# Redesigning a nanobody against a Stackebrandtia NUDIX protein

Target, a NUDIX domain-containing protein from Stackebrandtia: MTNTGLIKHATASAYIFHHDRQHGWRTGLIEHPLLGRWMQAGGHVESDENPEEAALREVAEETGLTGFRRWDPNPSLRVATDDPVVALPCWIMEHRIERDNHLDRPHIHIDHKYVVISDDDSPVTEPAHPFRWWNRTEIEALSTFEDVRQNLLLLFDLLTSHDPTISEKV

Starting nanobody (VHH): QVQLVESGGGLVQAGGSLRLSCAASRSVIGIGSIGWYRQAPGKQRELVADITTDGTTNYADSVKGRFTIARDNAKNTAYLQMNSLKPEDTAVYYCNAAADGPYDGSLWGQGTQVTVSS

Predicted starting complex, target first:
């Protein structure tokens, strides 16, 4: 099947990390209710939000976490403007979707991927999906999507080499 | 890992009724939508009905008023009640469950045959 001519929807997702002295770095993942695979929180960008807003909303809704901040390892340009500047995703990918609850035919998600660091590991509200923390070693054998695994391993290595205190609060 | 198993198909005379079931091997709470599709020989698979988490239903024009979709989360099952069946309803009926998210998050059952004799 080809992706030529398929409708594209904006989606946003976030890889969630937490650091404490006992466990070091861990990532927070939701379990897909159908596939039994663990993945980052995310969903569609709604008509009244930008991708950054969607990613942060989906984290709060799906995991119940409330105290988190964006983290971006990429260099950024500083632009002079009077309009609000939206944070760039760390990267953007396209995913082919055969069907979801928004469109019942093949289409593309343009997924805007963010990284967030959570202040603690305890949800304040009930997560919409099963939610768990995983360390780097556990990711290697986790039932997940292969790009999610590779992205998480990369992010663990970047966070280990960076000072987590340089992240900006959102 | 979740599996969907359709049942309730079979042979029925025109004007008759069938109830299809789609049983999930795990809880269906949190599934964004459940839909029924059908595929007749030589035709493309088409949506028959779906039902979202909030209970909104959608039906193909060809089945409106005759088919009803419902979900029973306590039994991990979705149903398609098919009344006033016509020969043109003959097809393999497939259940599909879809969830939200950035990745393809849907599963198909293996299908159940419905044959409507004239």
């Amino acid at each position: 099947m080809t992706n030529t001519g398929l409708i594209k929807h904006a989606t946003a997702s976030a890889y969630i990390f937490h650091h404490d002295r006992q466990h070091g770095w861990r990532t927070g993942l939701i379990e897909h209710p159908l596939l039994g695979r663990w993945m980052q929180a995310g969903g569609h960008v709604e008509s009244d939000e930008n991708p950054e807003e969607a990613a942060l909303r989906e984290v709060a809704e799906e995991t119940g976490l409330t105290g988190f901040r964006r983290w971006d390892p990429n260099p950024s340009l500083r632009v002079a403007t009077d309009d609000p500047v939206v944070a760039l995703p760390c990267w953007i990918m396209e995913h082919r979707i055969e069907r979801d609850n928004h469109l019942d035919r093949p289409h593309i998600h343009i997924d805007h991927k963010y990284v967030v660091i959570s202040d603690d590991d305890s949800p304040v509200t009930e997560p919409a999906h099963p939610f768990r923390w995983w360390n780097r070693t556990e990711i290697e054998a986790l039932s997940t999507f292969e790009d999610v695994r590779q992205n998480l391993l990369l992010l663990f290595d970047l966070l280990t080499s960076h000072d987590p205190t340089i992240s900006e609060k959102v | 890992q979740v599996q969907l198993v359709e049942s309730g198909g079979g042979l029925v005379q025109a004007g008759g009724s069938l109830r299809l079931s789609c049983a999930a091997s795990r809880s269906v709470i949190g599934i964004g939508s459940i839909g029924w599709y059908r595929q007749a020989p030589g035709k493309q698979r088409e949506l028959v009905a779906d039902i979202t988490t909030d209970g909104t239903t959608n039906y193909a024009d060809s089945v409106k008023g005759r088919f009803t979709i419902a979900r029973d989360n306590a039994k991990n099952t979705a149903y398609l009640q098919m009344n006033s069946l016509k020969p043109e309803d003959t097809a393999v009926y497939y259940c599909n469950a879809a969830a939200d998210g950035p990745y393809d998050g849907s599963l198909w059952g293996q299908g159940t045959q419905v044959t409507v004799s004239s």

## The site

The binder's CDR3 reaches across the target's strands, with binder Y103 among target M39, H95, F145, D147 and V148. Two target loops flank it, one carrying P33, L34 and L35, the other running from E98 to D104. Numbering is sequential along each chain, not an antibody scheme. Mutations always refer to the binder.

Every structure and binding outcome here is a computed prediction, not a measurement.

## CDR1 and the sides of CDR3

Step 1 combines G30A and G35T in CDR1. Binder G30 only grazes target P33 and H129, and G35 grazes target R99. My guess from the modelling is that the pair weakens binding, so the starting design remains the current lead. The variant has no reliable placement, and such faint original contacts don't explain why.

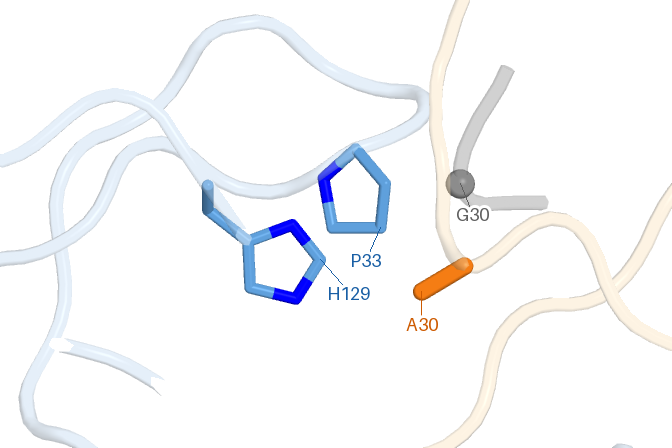
G30A near target P33 and H129, with the old side chain gray, the new one orange and target residues blue. Dashes in these pictures mark polar contacts in a single prediction; the description keeps to bonds found in a majority of the models.

Step 2 is D104T. Binder D104 lies against target I97 and E98. All told, the variant is predicted to bind more weakly, and it is dropped. No dependable pose emerges. Aspartate's charge or shape may help seat CDR3 in a way that neutral, branched threonine cannot.

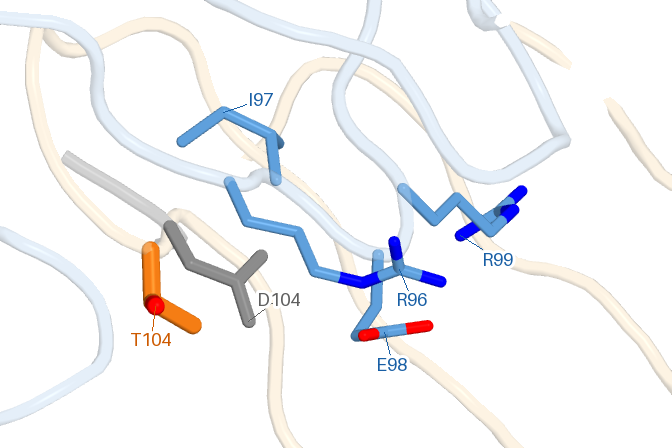
D104T beside target R96, I97, E98 and R99.

Step 3 pairs N96L with S106P. Both original residues touch target R99, and binder N96 hydrogen-bonds to it. With these mutations, the binder likely ranks below the current lead in predicted binding. Its position is uncertain. Leucine cannot make that side-chain bond and proline restricts the backbone, so either could be responsible.

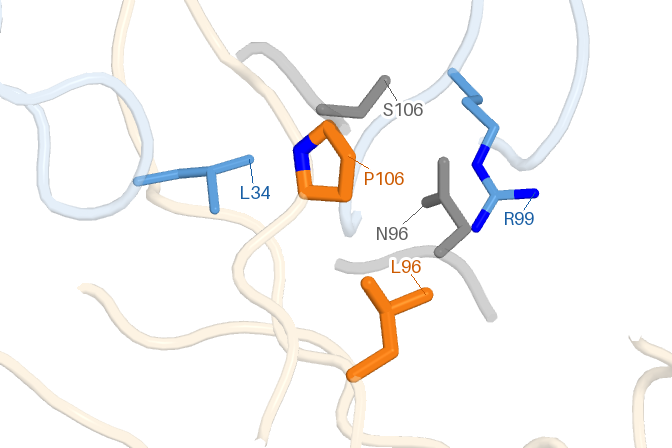
N96L and S106P with target L34 and R99.

Step 4 tries D104W, again replacing the aspartate against target I97 and E98. As a result, predicted affinity decreases, and the current lead stays. The pose is unresolved here too. Since small and large replacements both fare worse, I suspect aspartate itself matters.

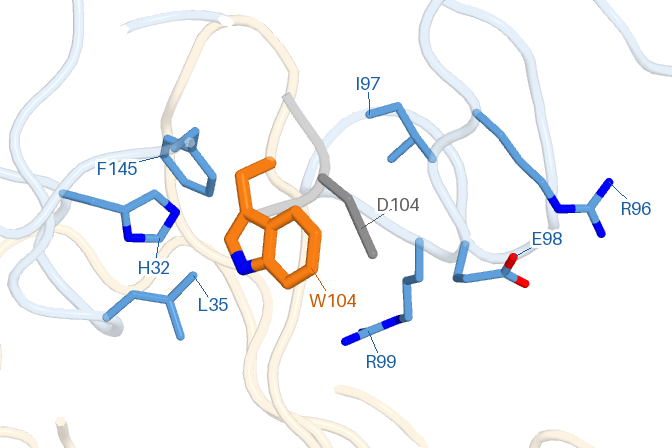
D104W among target H32, L35, R96, I97, E98, R99 and F145.

Step 5 combines G101S and S106G. Binder G101 makes a backbone hydrogen bond to target H109, while S106 touches target R99. Once both are in place, the binder is expected to bind about as before, and neither is kept. S101 preserves the bond, which needs no particular side chain, and G106 just brushes target L35. Binder Y103 gains a bond to target Q40, while contacts with target L34, L35 and M39 are lost. These changes may offset each other.

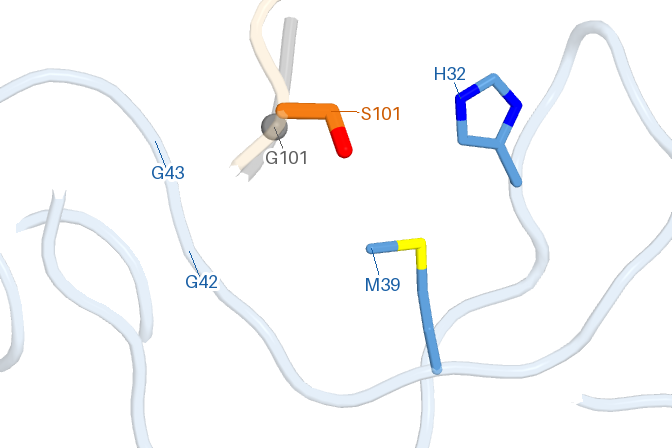
G101S near target H32, M39, G42 and G43.

## CDR1 opposite target N101

Step 6 is S33I. Binder S33 rests against target N101. My guess from the prediction is that binding is essentially unchanged, so serine stays. Isoleucine touches the same residue, and its extra hydrocarbon probably offers little to a polar loop.

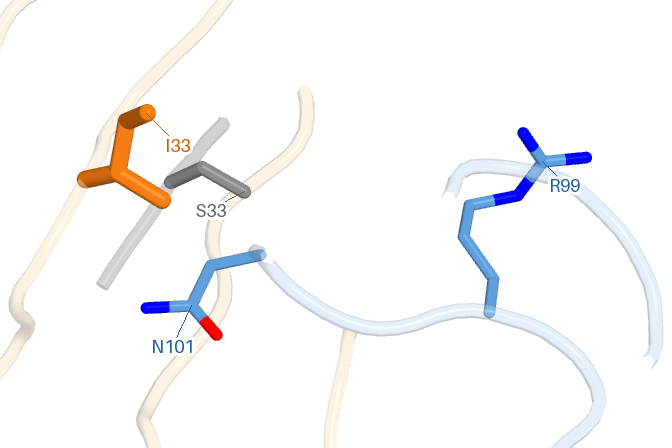
S33I beside target R99 and N101.

Step 7 pairs S33R with L107I. Binder S33 touches target N101, and L107 touches target L34 and L35. All told, this variant is predicted to bind much more strongly, and it becomes the current lead.

R33 hydrogen-bonds to the backbone of target D100 and N101 and reaches target D104. Binder T53 in CDR2 now bonds to target N101 too, while I107 retains only target L34. A long, positive hydrogen-bond donor plausibly suits this acidic loop, although the two mutations are not separated.

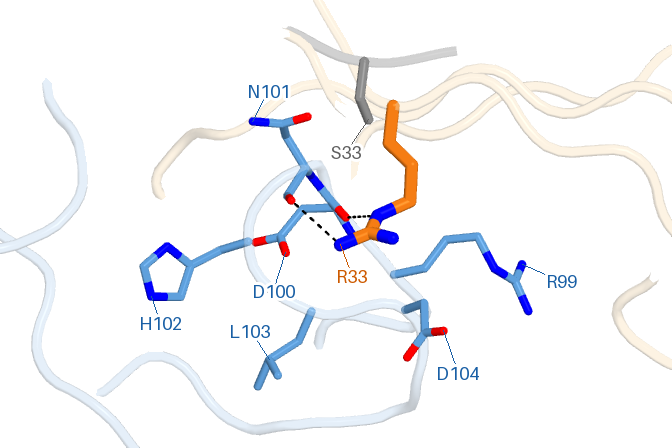
S33R along the target loop from R99 to D104.

Step 8 combines G32A and R33D. Binder G32 skims target N101, while R33 bonds to the backbone of target D100 and N101. With this pair, the binder likely ranks below the current lead in modelled affinity, so neither carries forward.

A32 brushes target L34. D33 still touches target N101, but the arginine's bonds and the T53 contacts disappear. Binder D100 gains a bond to target H44 but sits near the like charge of target E58. Losing the loop network seems the likeliest cost.

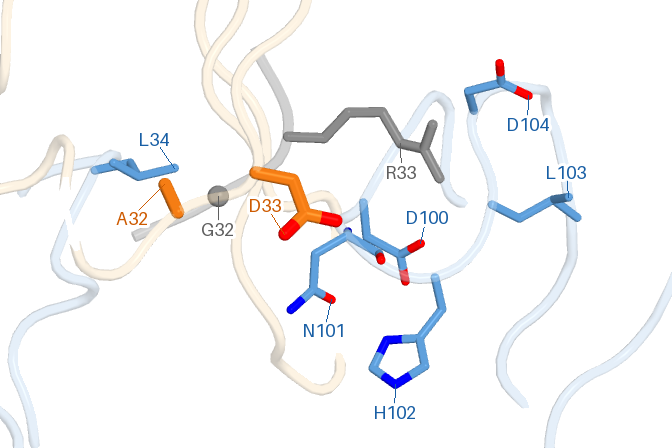
G32A and R33D with target L34 and the loop from D100 to D104.

## The CDR3 tip and its neighbours

Step 9 pairs Y103G with I107V. Binder Y103 fills its mostly hydrophobic pocket and hydrogen-bonds to target Q40, K113 and D147, while I107 touches target L34. As a result of the pair, computed affinity decreases, and the current lead stands.

V107 keeps its contact, but G103 hardly reaches target M39 and I97. Binder P102 also loses its backbone bond to target H109. The emptied pocket is the natural suspect.

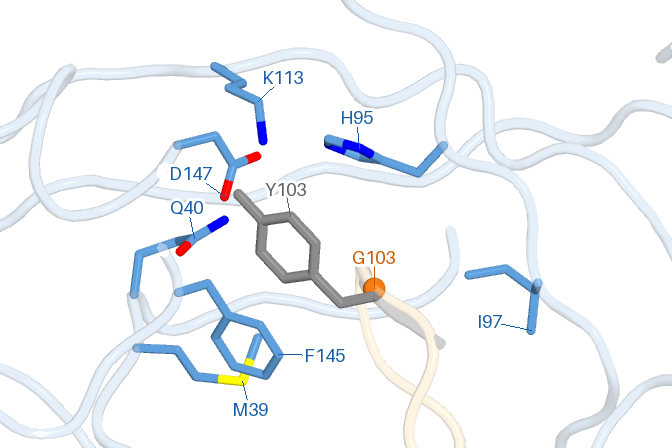
Y103G among target M39, Q40, H95, I97, K113, F145 and D147.

Step 10 combines R33N and P102E. Binder R33 grips the loop around target N101, and P102 lies against target M39 and G42 while bonding to H109. Once these mutations are in, the binder is predicted to bind far more loosely, and they are discarded.

N33 still bonds to target N101, but misses target D100 and D104, and the T53 contacts go. E102 bonds to target T11, loses H109 and places its negative charge beside target D111. Repulsion and shorter reach could both contribute.

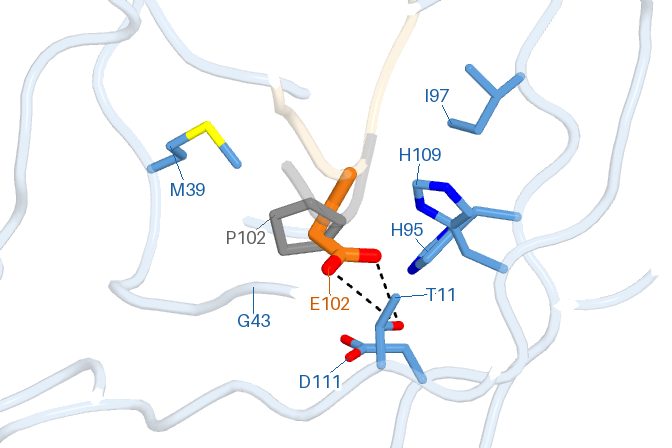
P102E near target T11, M39, H109 and D111.

Step 11 pairs R33Q with Y103N, replacing the arginine on the target's N101 loop and the tyrosine bonded to target Q40, K113 and D147. My guess from the model is that this weakens binding greatly, leaving the current lead in place.

Q33 keeps only target N101, and T53 disengages again. N103 retains target M39, H95, F145 and Q40, but loses K113, D147 and V148. Both amides appear too short to reproduce the original contacts.

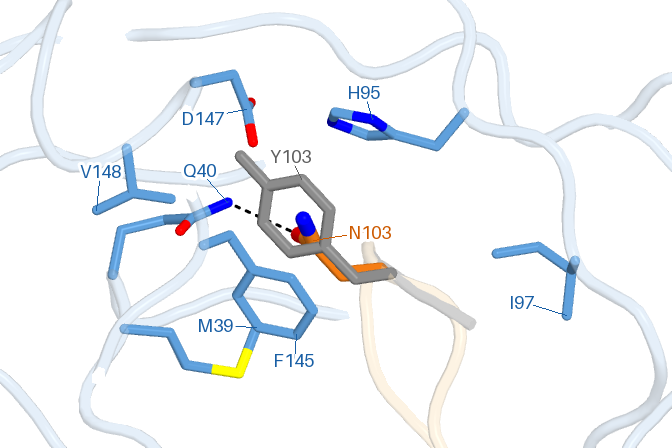
Y103N among target M39, Q40, H95, F145, D147 and V148.

Step 12 combines D104F and G105R. Binder D104 touches target I97 and E98, now also bonding to the latter's backbone. Binder G105 grazes target H32, L34 and L35. All told, the variant is predicted to bind far more weakly, and it is set aside. It has no trustworthy pose. That fits the earlier aspartate replacements, though arginine could also crowd the space around the glycine.

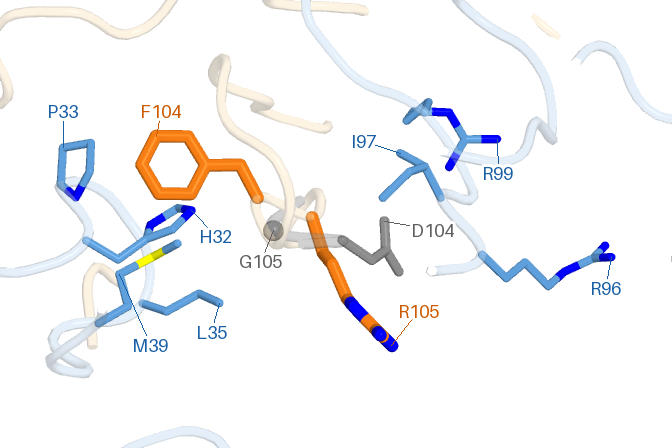
D104F and G105R laid onto the earlier design's pose, near target H32, L35, R96, I97 and R99.

Step 13 pairs Y103F with G105K. Binder Y103 bonds to target Q40, K113 and D147, and G105 lightly meets the target's L34 loop. With both mutations, the binder likely ranks far below the current lead in predicted affinity, so neither is retained. The model cannot place it with confidence. Phenylalanine lacks tyrosine's hydroxyl, but a long, positive replacement for G105 could equally be the trouble.

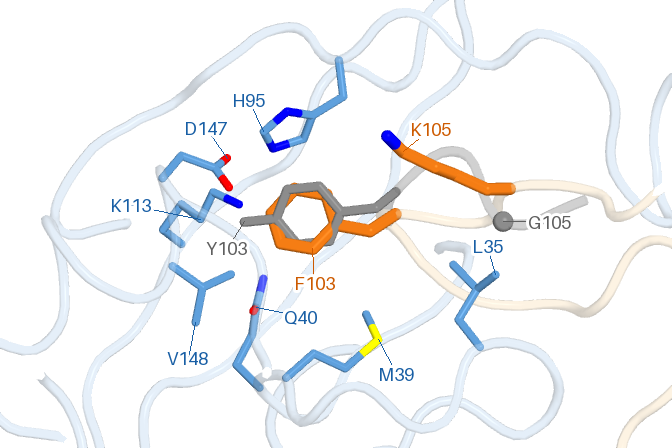
Y103F and G105K with target L35, M39, Q40, H95, K113 and D147.

## The target's strands and flanking loops

Step 14 combines G35Y and P102I. Binder G35 has no consistent target contact, while P102 touches target M39 and G42 and bonds to H109. As a result of these mutations, predicted affinity increases, and this becomes the current lead.

Y35 lies against target R99 and D104 and bonds to the backbone of target D100 and L103, although binder R33 gives up some loop contacts. I102 keeps the H109 bond and touches target S13, Q40, G42 and D111. Tyrosine seems to bridge a gap too wide for step 1's threonine, while isoleucine adds surface without glutamate's charge. Either or both may supply the gain.

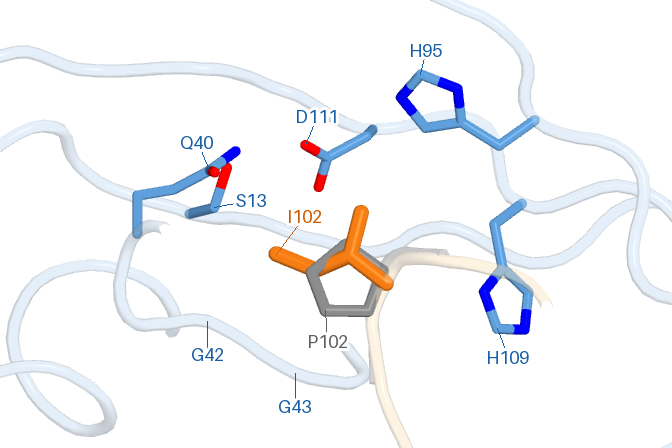
P102I against target S13, Q40, G42, H109 and D111.

Step 15 pairs D50N with Y103S. Binder D50, in CDR2, sits near the like charge of target D104, and Y103 occupies its pocket beside target F145 and D147. Once both are changed, the binder is expected to bind far more loosely, so the current lead holds.

N50 turns that close charge pair into a hydrogen bond. However, S103 touches only target M39, and binder Y35 loses its bonds to the target backbone. Vacating the pocket probably outweighs any benefit from N50.

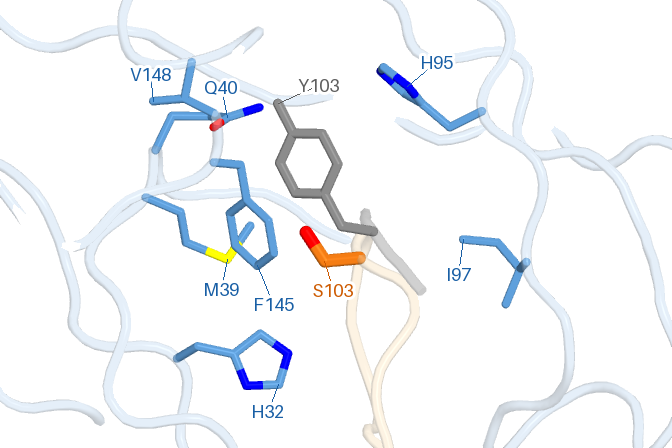
Y103S near target M39, Q40, H95, F145 and V148.

Step 16 is G32V. Binder G32 now makes no lasting target contact. My guess from the prediction is that valine strengthens binding, and the variant becomes the current lead.

V32 settles against target L34, as does binder V28. Binder R26 gains a salt bridge to target E31, and binder S106 bonds to target R99. This mutation stands alone, so it earns the credit. Valine probably supplies hydrophobic contact that step 8's alanine could only approach, and may also reposition CDR1.

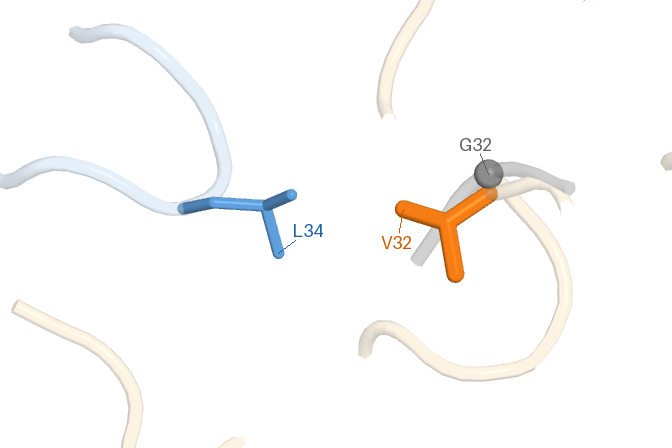
G32V beside target L34.

## The whole interface

The best design overall carries G32V, S33R, G35Y, P102I and L107I. It is predicted to bind far better than the start, with a confidently modelled interface.

Its sequence: QVQLVESGGGLVQAGGSLRLSCAASRSVIGIVRIYWYRQAPGKQRELVADITTDGTTNYADSVKGRFTIARDNAKNTAYLQMNSLKPEDTAVYYCNAAADGIYDGSIWGQGTQVTVSS

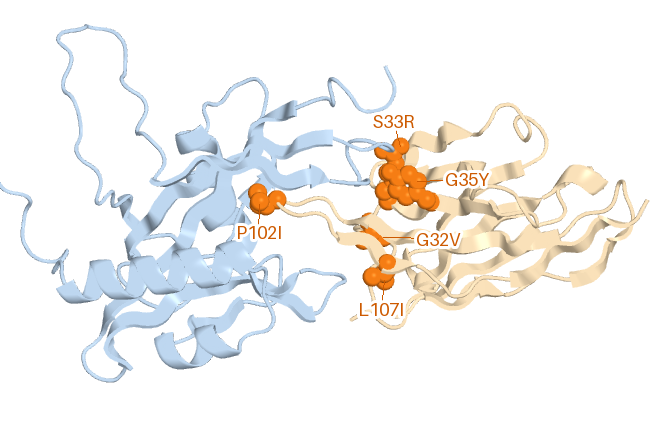
The final complex, with the target pale blue, the binder pale orange and side chains that differ from the start as orange spheres.

## What this target wants

At the CDR3 tip, the predictions favor tyrosine at binder 103, combining a ring against target M39, H95 and F145 with bonds to target Q40, K113 and D147. Every replacement fares worse, though each comes with another mutation. Beside it, they favor aspartate at binder 104, an uncharged hydrophobic residue at 102, and backbone bonds from 101 and 102 to target H109.

The target's R99 to D104 loop appears to want long hydrogen-bonding side chains, namely binder R33 and Y35, supported by T53 and Y37. Target L34 suits aliphatic neighbours, with binder V32 the clearest case and V2, V28 and I107 alongside.

The predictions argue against shrinking binder 103 or replacing binder D104. With less certainty, since these come only in pairs, they also disfavor shortening R33, putting an acid at 102 beside target D111, and replacing G105 with a long, positive side chain.